The target is a TNT domain-containing protein from Listeria.

Target sequence: MEFRGDSRTSKHFVPKKVTLENGEIAYKAKGDVLVRSPKYLDESGNIKWPEADGFVVDTAGKPITVNANLKAGQIIDRYGDPFGKFTSPVENGKILAYDTRGLPYPESAKVYRQYKVVKDINIENVQKAYDNLSPVEQNKLTNEMIRYKFSLEDIANPKSGKIAKVFGAGGGTQVQMGTVVAWYEKMNLLKEIK

Starting minibinder sequence: MSKEAQKKILEVVEDYLKKRPEFAKKSVEAFEEIFKKADKLTKEELLEDLKIALFFLLGGGGEAFADEIMLFVRVLIKEDEEANQ

Here is the predicted structure of the unmutated complex.
């Protein structure tokens, strides 16, 4: 009887520290997923779920946001592919520090992208852009709106707010788009700056 | 994609979202519906639809969690393809 303890009752995931090619330190989570700190993982090795979409909240726990009111010519950026909803403003050429963005990944694990707002993001331009989609594209977006319970009004009204101290320092600003960035590109409302 | 891979993917989603069971349930249901149509999708289309489902259904935190879950999903799909060569 060498083993008496039930390993399930004392099990804590132990992330492996790794050094990335650029010298950045990361930690292997479950399934070889990388985070920049082991503090971002629960005891099972999964990334901890932040409250309120990562926004700073009021005393009732409600996210503190305003309409971003994105205007033609404004720049927003993102670490990651365009199949996500979260961006940050680039104001007067100032790019937010990575540690303020509430991102658990090593910075080098994501491709950095900037987007120019091509047309004011409002309901008039969003409706016009929707009407100009092909029938196939209209059907796909409409099916997503029904299934995921969002609307053209949500697409027209991105939410801006401060980022909570969940993954790093926080305190940056995020803009939560009404759908994924890829749809804004397809609708000719955003264009990637290359 | 095999039924075994589908089951493994759903287990990842449930484990990642175990502290938010309403979101876990909705995400599993969306994945199951997408899996029913997977025969009609390319690999890229399948991955896009699964990722979009997560980004909309995960209501909390930054989309970083959807991106992270999808890294697991990509690995499981690749392992299934290699096991069935």
């Amino acid at each position: 009887m060498e083993f008496r303890g039930d390993s399930r009752t004392s099990k804590h995931f132990v992330p492996k520290k790794v050094t990335l090619e650029n010298g950045e330190i990361a930690y292997k989570a479950k399934g070889d997923v990388l985070v920049r700190s082991p503090k971002y993982l629960d005891e099972s090795g999964n990334i901890k779920w932040p409250e309120a979409d990562g926004f700073v909240v009021d005393t009732a726990g409600k996210p503190i946001t305003v309409n971003a009111n994105l205007k033609a010519g404004q720049i927003i950026d993102r670490y990651g592919d365009p199949f996500g909803k979260f961006t940050s403003p680039v104001e007067n050429g100032k790019i937010l520090a990575y540690d303020t963005r509430g991102l658990p990944y090593p910075e080098s694990a994501k491709v950095y992208r900037q987007y120019k707002v091509v047309k004011d993001i409002n309901i008039e331009n969003v409706q016009k852009a929707y009407d100009n989609l092909s029938p196939v594209e209209q059907n796909k977006l409409t099916n997503e709106m029904i299934r995921y319970k969002f609307s053209l009004e949500d697409i027209a009204n991105p939410k801006s707010g401060k980022i909570a101290k969940v993954f790093g320092a926080g305190g940056g600003t995020q803009v939560q788009m009404g759908t994924v960035v890829a749809w804004y590109e397809k609708m000719n409302l955003l264009k990637e700056i290359k | 994609m095999s039924k075994e891979a589908q089951k493994k993917i759903l287990e990842v989603v449930e484990d990642y979202l175990k502290k938010r069971p309403e979101f876990a349930k909705k995400s599993v249901e969306a994945f199951e519906e997408i899996f029913k149509k997977a025969d009609k999708l390319t690999k890229e289309e399948l991955l896009e639809d699964l990722k979009i489902a997560l980004f909309f259904l995960l209501g909390g935190g930054g989309e970083a969690f959807a991106d992270e879950i999808m890294l697991f999903v990509r690995v499981l799909i690749k392992e299934d393809e290699e096991a069935n060569q």

Structures and outcomes are computed rather than measured, with each substitution's effect inferred from how a structure prediction model scores the interface.

The first variant makes A53W in the starting binder, which serves as the baseline, and is predicted to bind far worse. Ala53, in binder helix 3, rests against target Tyr148, but with tryptophan the binder cannot be placed reliably. The indole probably needs more room than this spot offers. Ala53 stays.

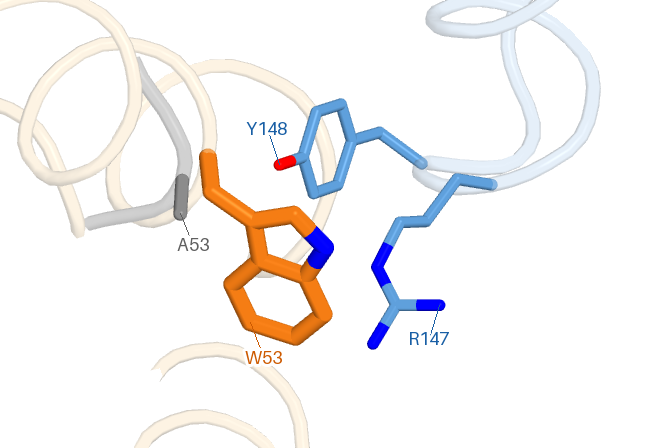
A53W laid onto the baseline pose near target Arg147 and Tyr148, with the old side chain gray, the new one orange and target residues blue. In every panel, a dashed line is a polar contact in that particular model; the text counts only contacts that most of the models share.

Y16V together with A53Y is far inferior by the score, and both are dropped. In the baseline, Tyr16 of binder helix 1 lies against target Asn46; the variant has no dependable pose to compare. Another aromatic ring at position 53 suggests crowding again, although Val16 may share the blame.

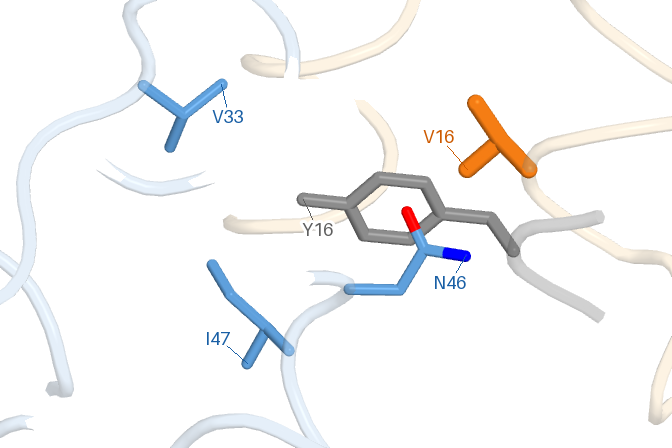
Y16V with target Val33, Asn46 and Ile47.

With I52Y and F56W, both in helix 3, predicted binding is greatly reduced. Binder Ile52 normally meets target Tyr148, while Phe56 sits among target Lys85, Tyr148, Phe150 and Thr179. Enlarging both leaves the docking uncertain, perhaps because they overfill this patch. Neither is kept.

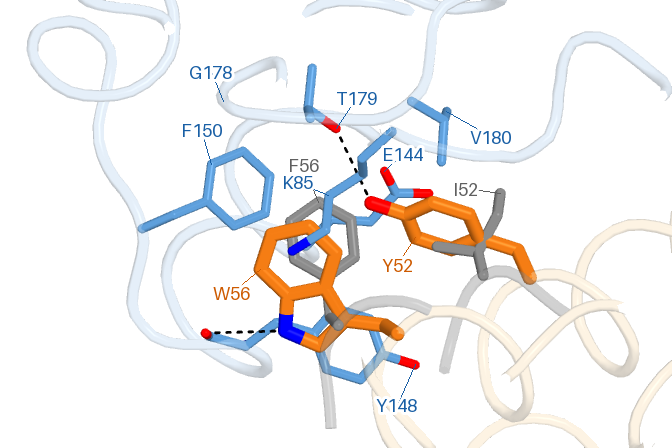
I52Y and F56W with target Lys85, Tyr148, Phe150 and Thr179.

G60N and G61Y, at the start of helix 4, are jointly predicted to be damaging. The backbone of binder Gly60 hydrogen-bonds to target Asp53, and Gly61 grazes target Trp49, Asp53 and Phe86. The variant finds no convincing placement. Such a close approach may depend on glycine's small size or backbone freedom, and both glycines remain.

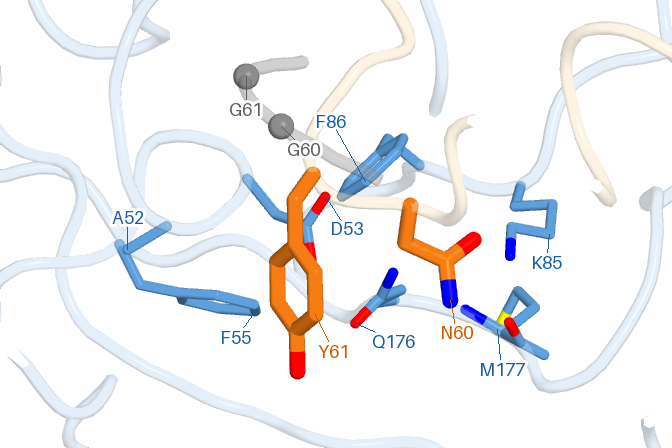
G60N and G61Y laid onto the baseline pose near target Asp53, Lys85, Phe86 and Gln176.

Computed binding goes down with A64K. Ala64, in binder helix 4, nestles against target Pro104 and Tyr105 and makes a backbone hydrogen bond to the latter. With lysine the pose is uncertain, suggesting that a long, charged side chain suits this loop poorly. The baseline stands.

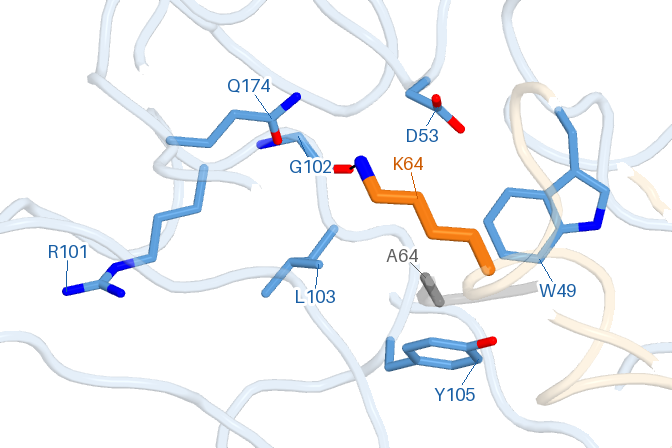
A64K with target Trp49, Asp53, Arg101 and Tyr105.

K19N leaves predicted binding essentially unchanged. Lys19, in a binder loop, only brushes target Asp42, and asparagine has no consistent partner. Binder Asp67 and Glu68 lose their packing against target Tyr105 and Ile47, respectively, at no evident cost. The substitution is not carried forward.

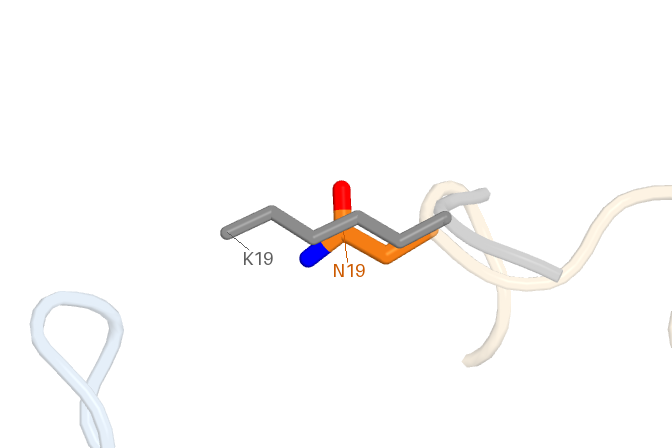
K19N with the old binder laid onto the new pose and no target residue near enough to draw.

The F56H variant is predicted to bind far better and becomes the baseline. Histidine keeps the packing against target Tyr148, Phe150 and Thr179, gives up target Lys85 and adds a hydrogen bond to Thr179. Nearby, binder Ile52 gains target Phe83, while helix 4 sheds some packing. The smaller, polar ring probably suits a site that offers a hydrogen-bond partner among its aromatic residues.

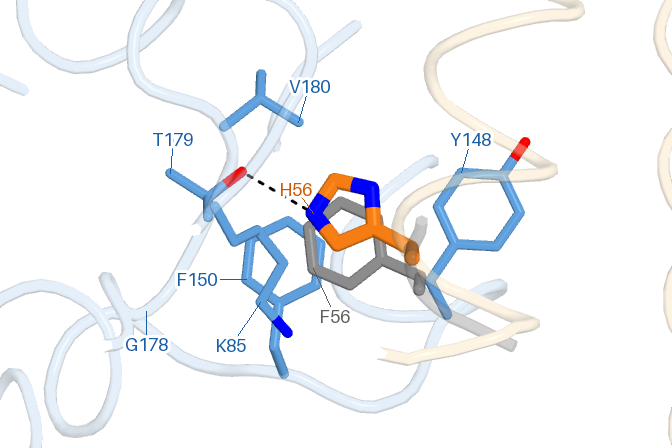
F56H with target Lys85, Tyr148, Phe150 and Thr179.

Pairing H56F with E68A is inferior by the score. Restoring phenylalanine removes the hydrogen bond to target Thr179, whereas Ala68 in binder helix 4 still touches target Val33, as glutamate does. Given the result for F56H alone, the reversal is the likely cause, and packing gained elsewhere does not make up for it. His56 and Glu68 stay.

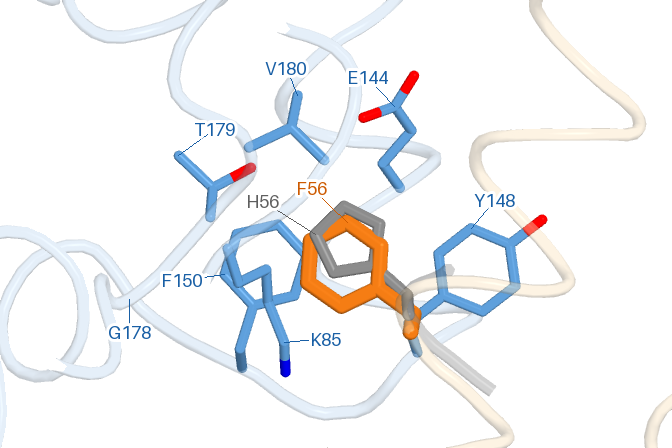
H56F with target Lys85, Tyr148, Phe150 and Thr179.

L57F and G62F together send computed binding sharply down and are discarded. Binder Phe57 meets target Tyr148 as leucine does, and Phe62 leans on target Trp49, which glycine hardly reaches. However, hydrogen bonds disappear between the binder's Gly60 backbone and target Asp53, and between binder Glu63 and the target's Lys85 backbone. Bulk from either ring may displace the start of helix 4.

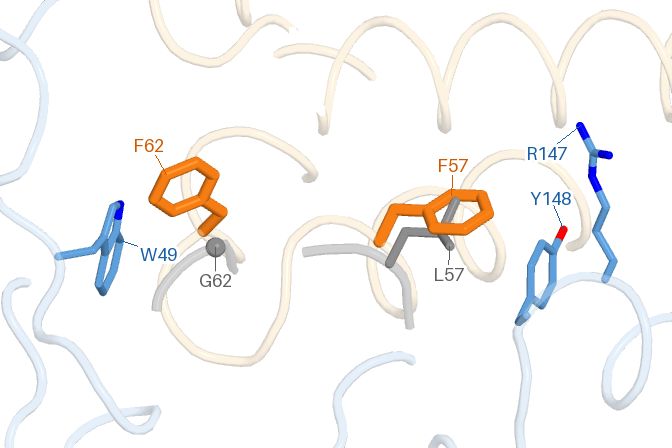
L57F and G62F with target Trp49, Arg147 and Tyr148.

A64P combined with E68S is predicted to be advantageous, and both enter the baseline. Binder Pro64 keeps alanine's contact with target Ile47 and exchanges target Tyr105, backbone hydrogen bond included, for Pro104. Binder Ser68 only skims target Val33 and Ile47. Unlike lysine, proline is compact and nonpolar, and it may steady the early part of helix 4, but the two substitutions' contributions cannot be separated.

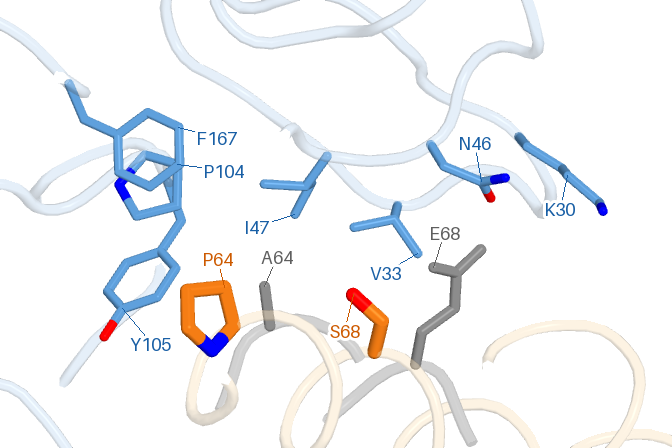
A64P and E68S with target Val33, Ile47, Pro104 and Tyr105.

With F65I, predicted binding is improved. Phe65 in binder helix 4 spans target Ile47 and Trp49; isoleucine retains only Trp49, while binder Leu71 now reaches target Val33. A smaller hydrophobic side chain may let the helix settle more comfortably along the target. Ile65 is carried forward.

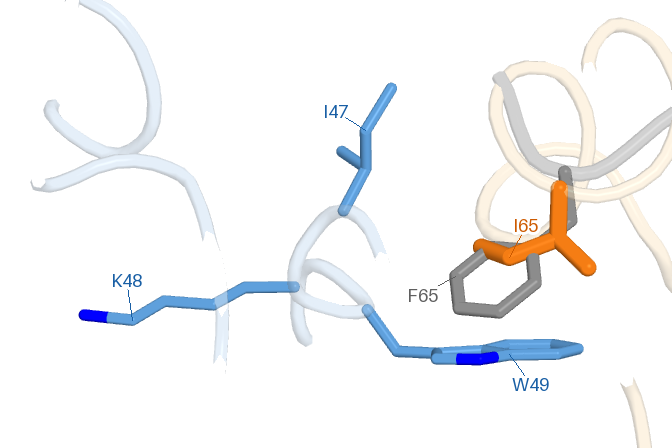
F65I with target Ile47, Lys48 and Trp49.

The variant with R20H and F55V is superior by the score and becomes the baseline. His20, in a binder loop, lies against target Trp49 as arginine does. In helix 3, valine trades the ring's contacts with target Phe83 and Gly84 for Lys85 and Val180. This may be a better nonpolar fit, although packing is lost elsewhere and binder Lys51 nears the like-charged target Arg78. The contacts do not clearly explain the gain, and either substitution could be responsible.

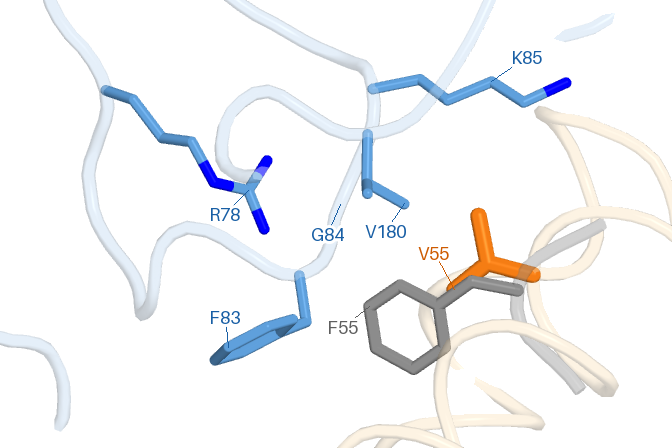
F55V with target Phe83, Gly84, Lys85 and Val180.

E63V is predicted to be tolerated, with no clear gain or loss. Glu63 in binder helix 4 forms a salt bridge with target Arg78 and a hydrogen bond to the target's Lys85 backbone. Valine instead rests on target Phe86, and binder Asp67 loses its salt bridge to target Lys110. Nonpolar packing and a lower cost of shedding water may offset these losses. The baseline keeps Glu63.

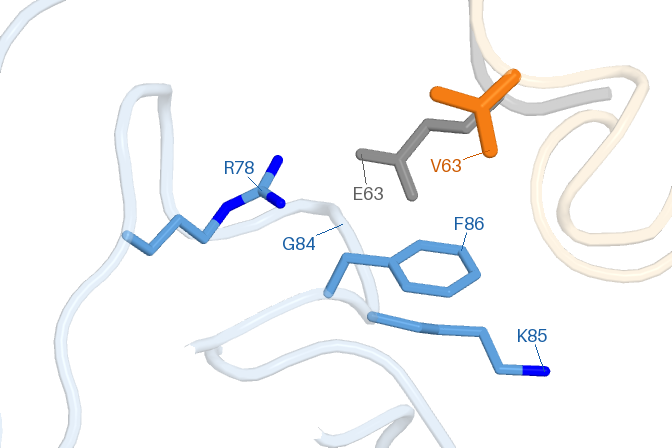
E63V with target Arg78, Gly84, Lys85 and Phe86.

Computed binding holds about level with D15E, in helix 1. Either acid touches target Phe3 and pairs with target Lys30, so the extra methylene appears to add little. Asp15 is retained.

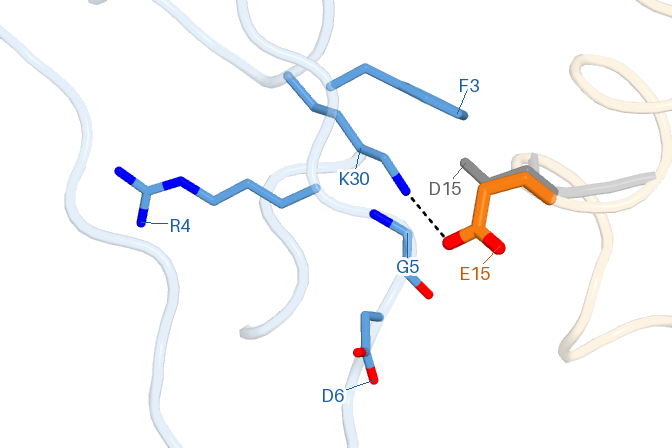
D15E with target Phe3 and Lys30.

V55N is comparable to the baseline by the score and is not adopted. Asparagine replaces valine's packing against target Lys85 and Val180 with a hydrogen bond to the target's Phe83 backbone. Binder Lys51 is no longer close to target Arg78, but binder Glu63 loses its hold on target Gly84 and Lys85. These changes plausibly cancel out.

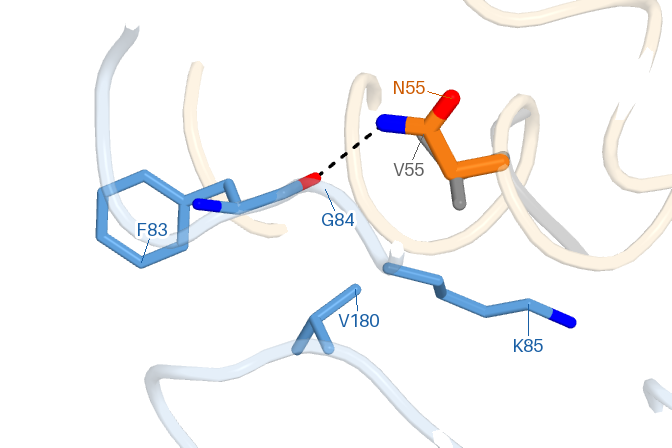
V55N with target Phe83, Gly84, Lys85 and Val180.

The best design overall carries R20H, F55V, F56H, A64P, F65I and E68S. It has a confidently modelled interface and is predicted to bind far better than the start.

Final sequence: MSKEAQKKILEVVEDYLKKHPEFAKKSVEAFEEIFKKADKLTKEELLEDLKIALVHLLGGGGEPIADSIMLFVRVLIKEDEEANQ

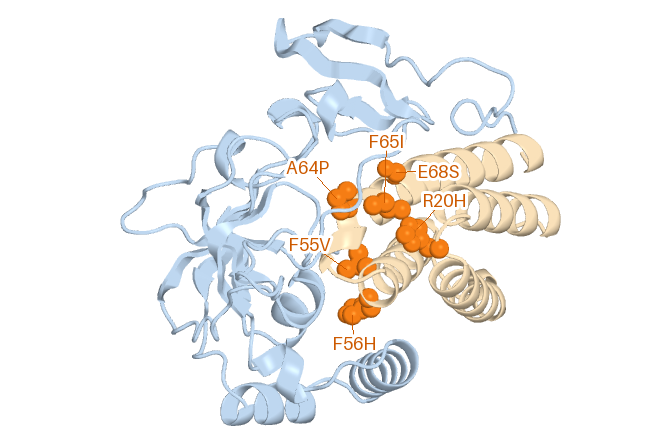
The whole final complex, with the target pale blue, the binder pale orange and side chains that differ from the start as orange spheres.

The predictions favor a binder that covers this target's aromatic residues without crowding them. Binder Ala53, His56 and Leu57 gather around target Tyr148, with a preference for a small residue at 53 and, at 56, a modest ring that can hydrogen-bond to target Thr179. Target Trp49 is covered by binder Leu17, His20, Phe23, Leu58 and Ile65, and a branched aliphatic residue is favored over phenylalanine at 65. Helix 4 fares best with glycines at 60 to 62 and a compact proline at 64, the latter tested only alongside Ser68.

Binder Asp15, Asp49 and Lys51 complement the charges of target Lys30, Lys140 and Asp81, though no variant tests removing these charges. There is latitude for either acid at binder position 15, valine or asparagine at 55, and glutamate or valine at 63. The predictions argue against large aromatics at 53, lysine at 64, and paired enlargements at 52 and 56, 60 and 61, or 57 and 62.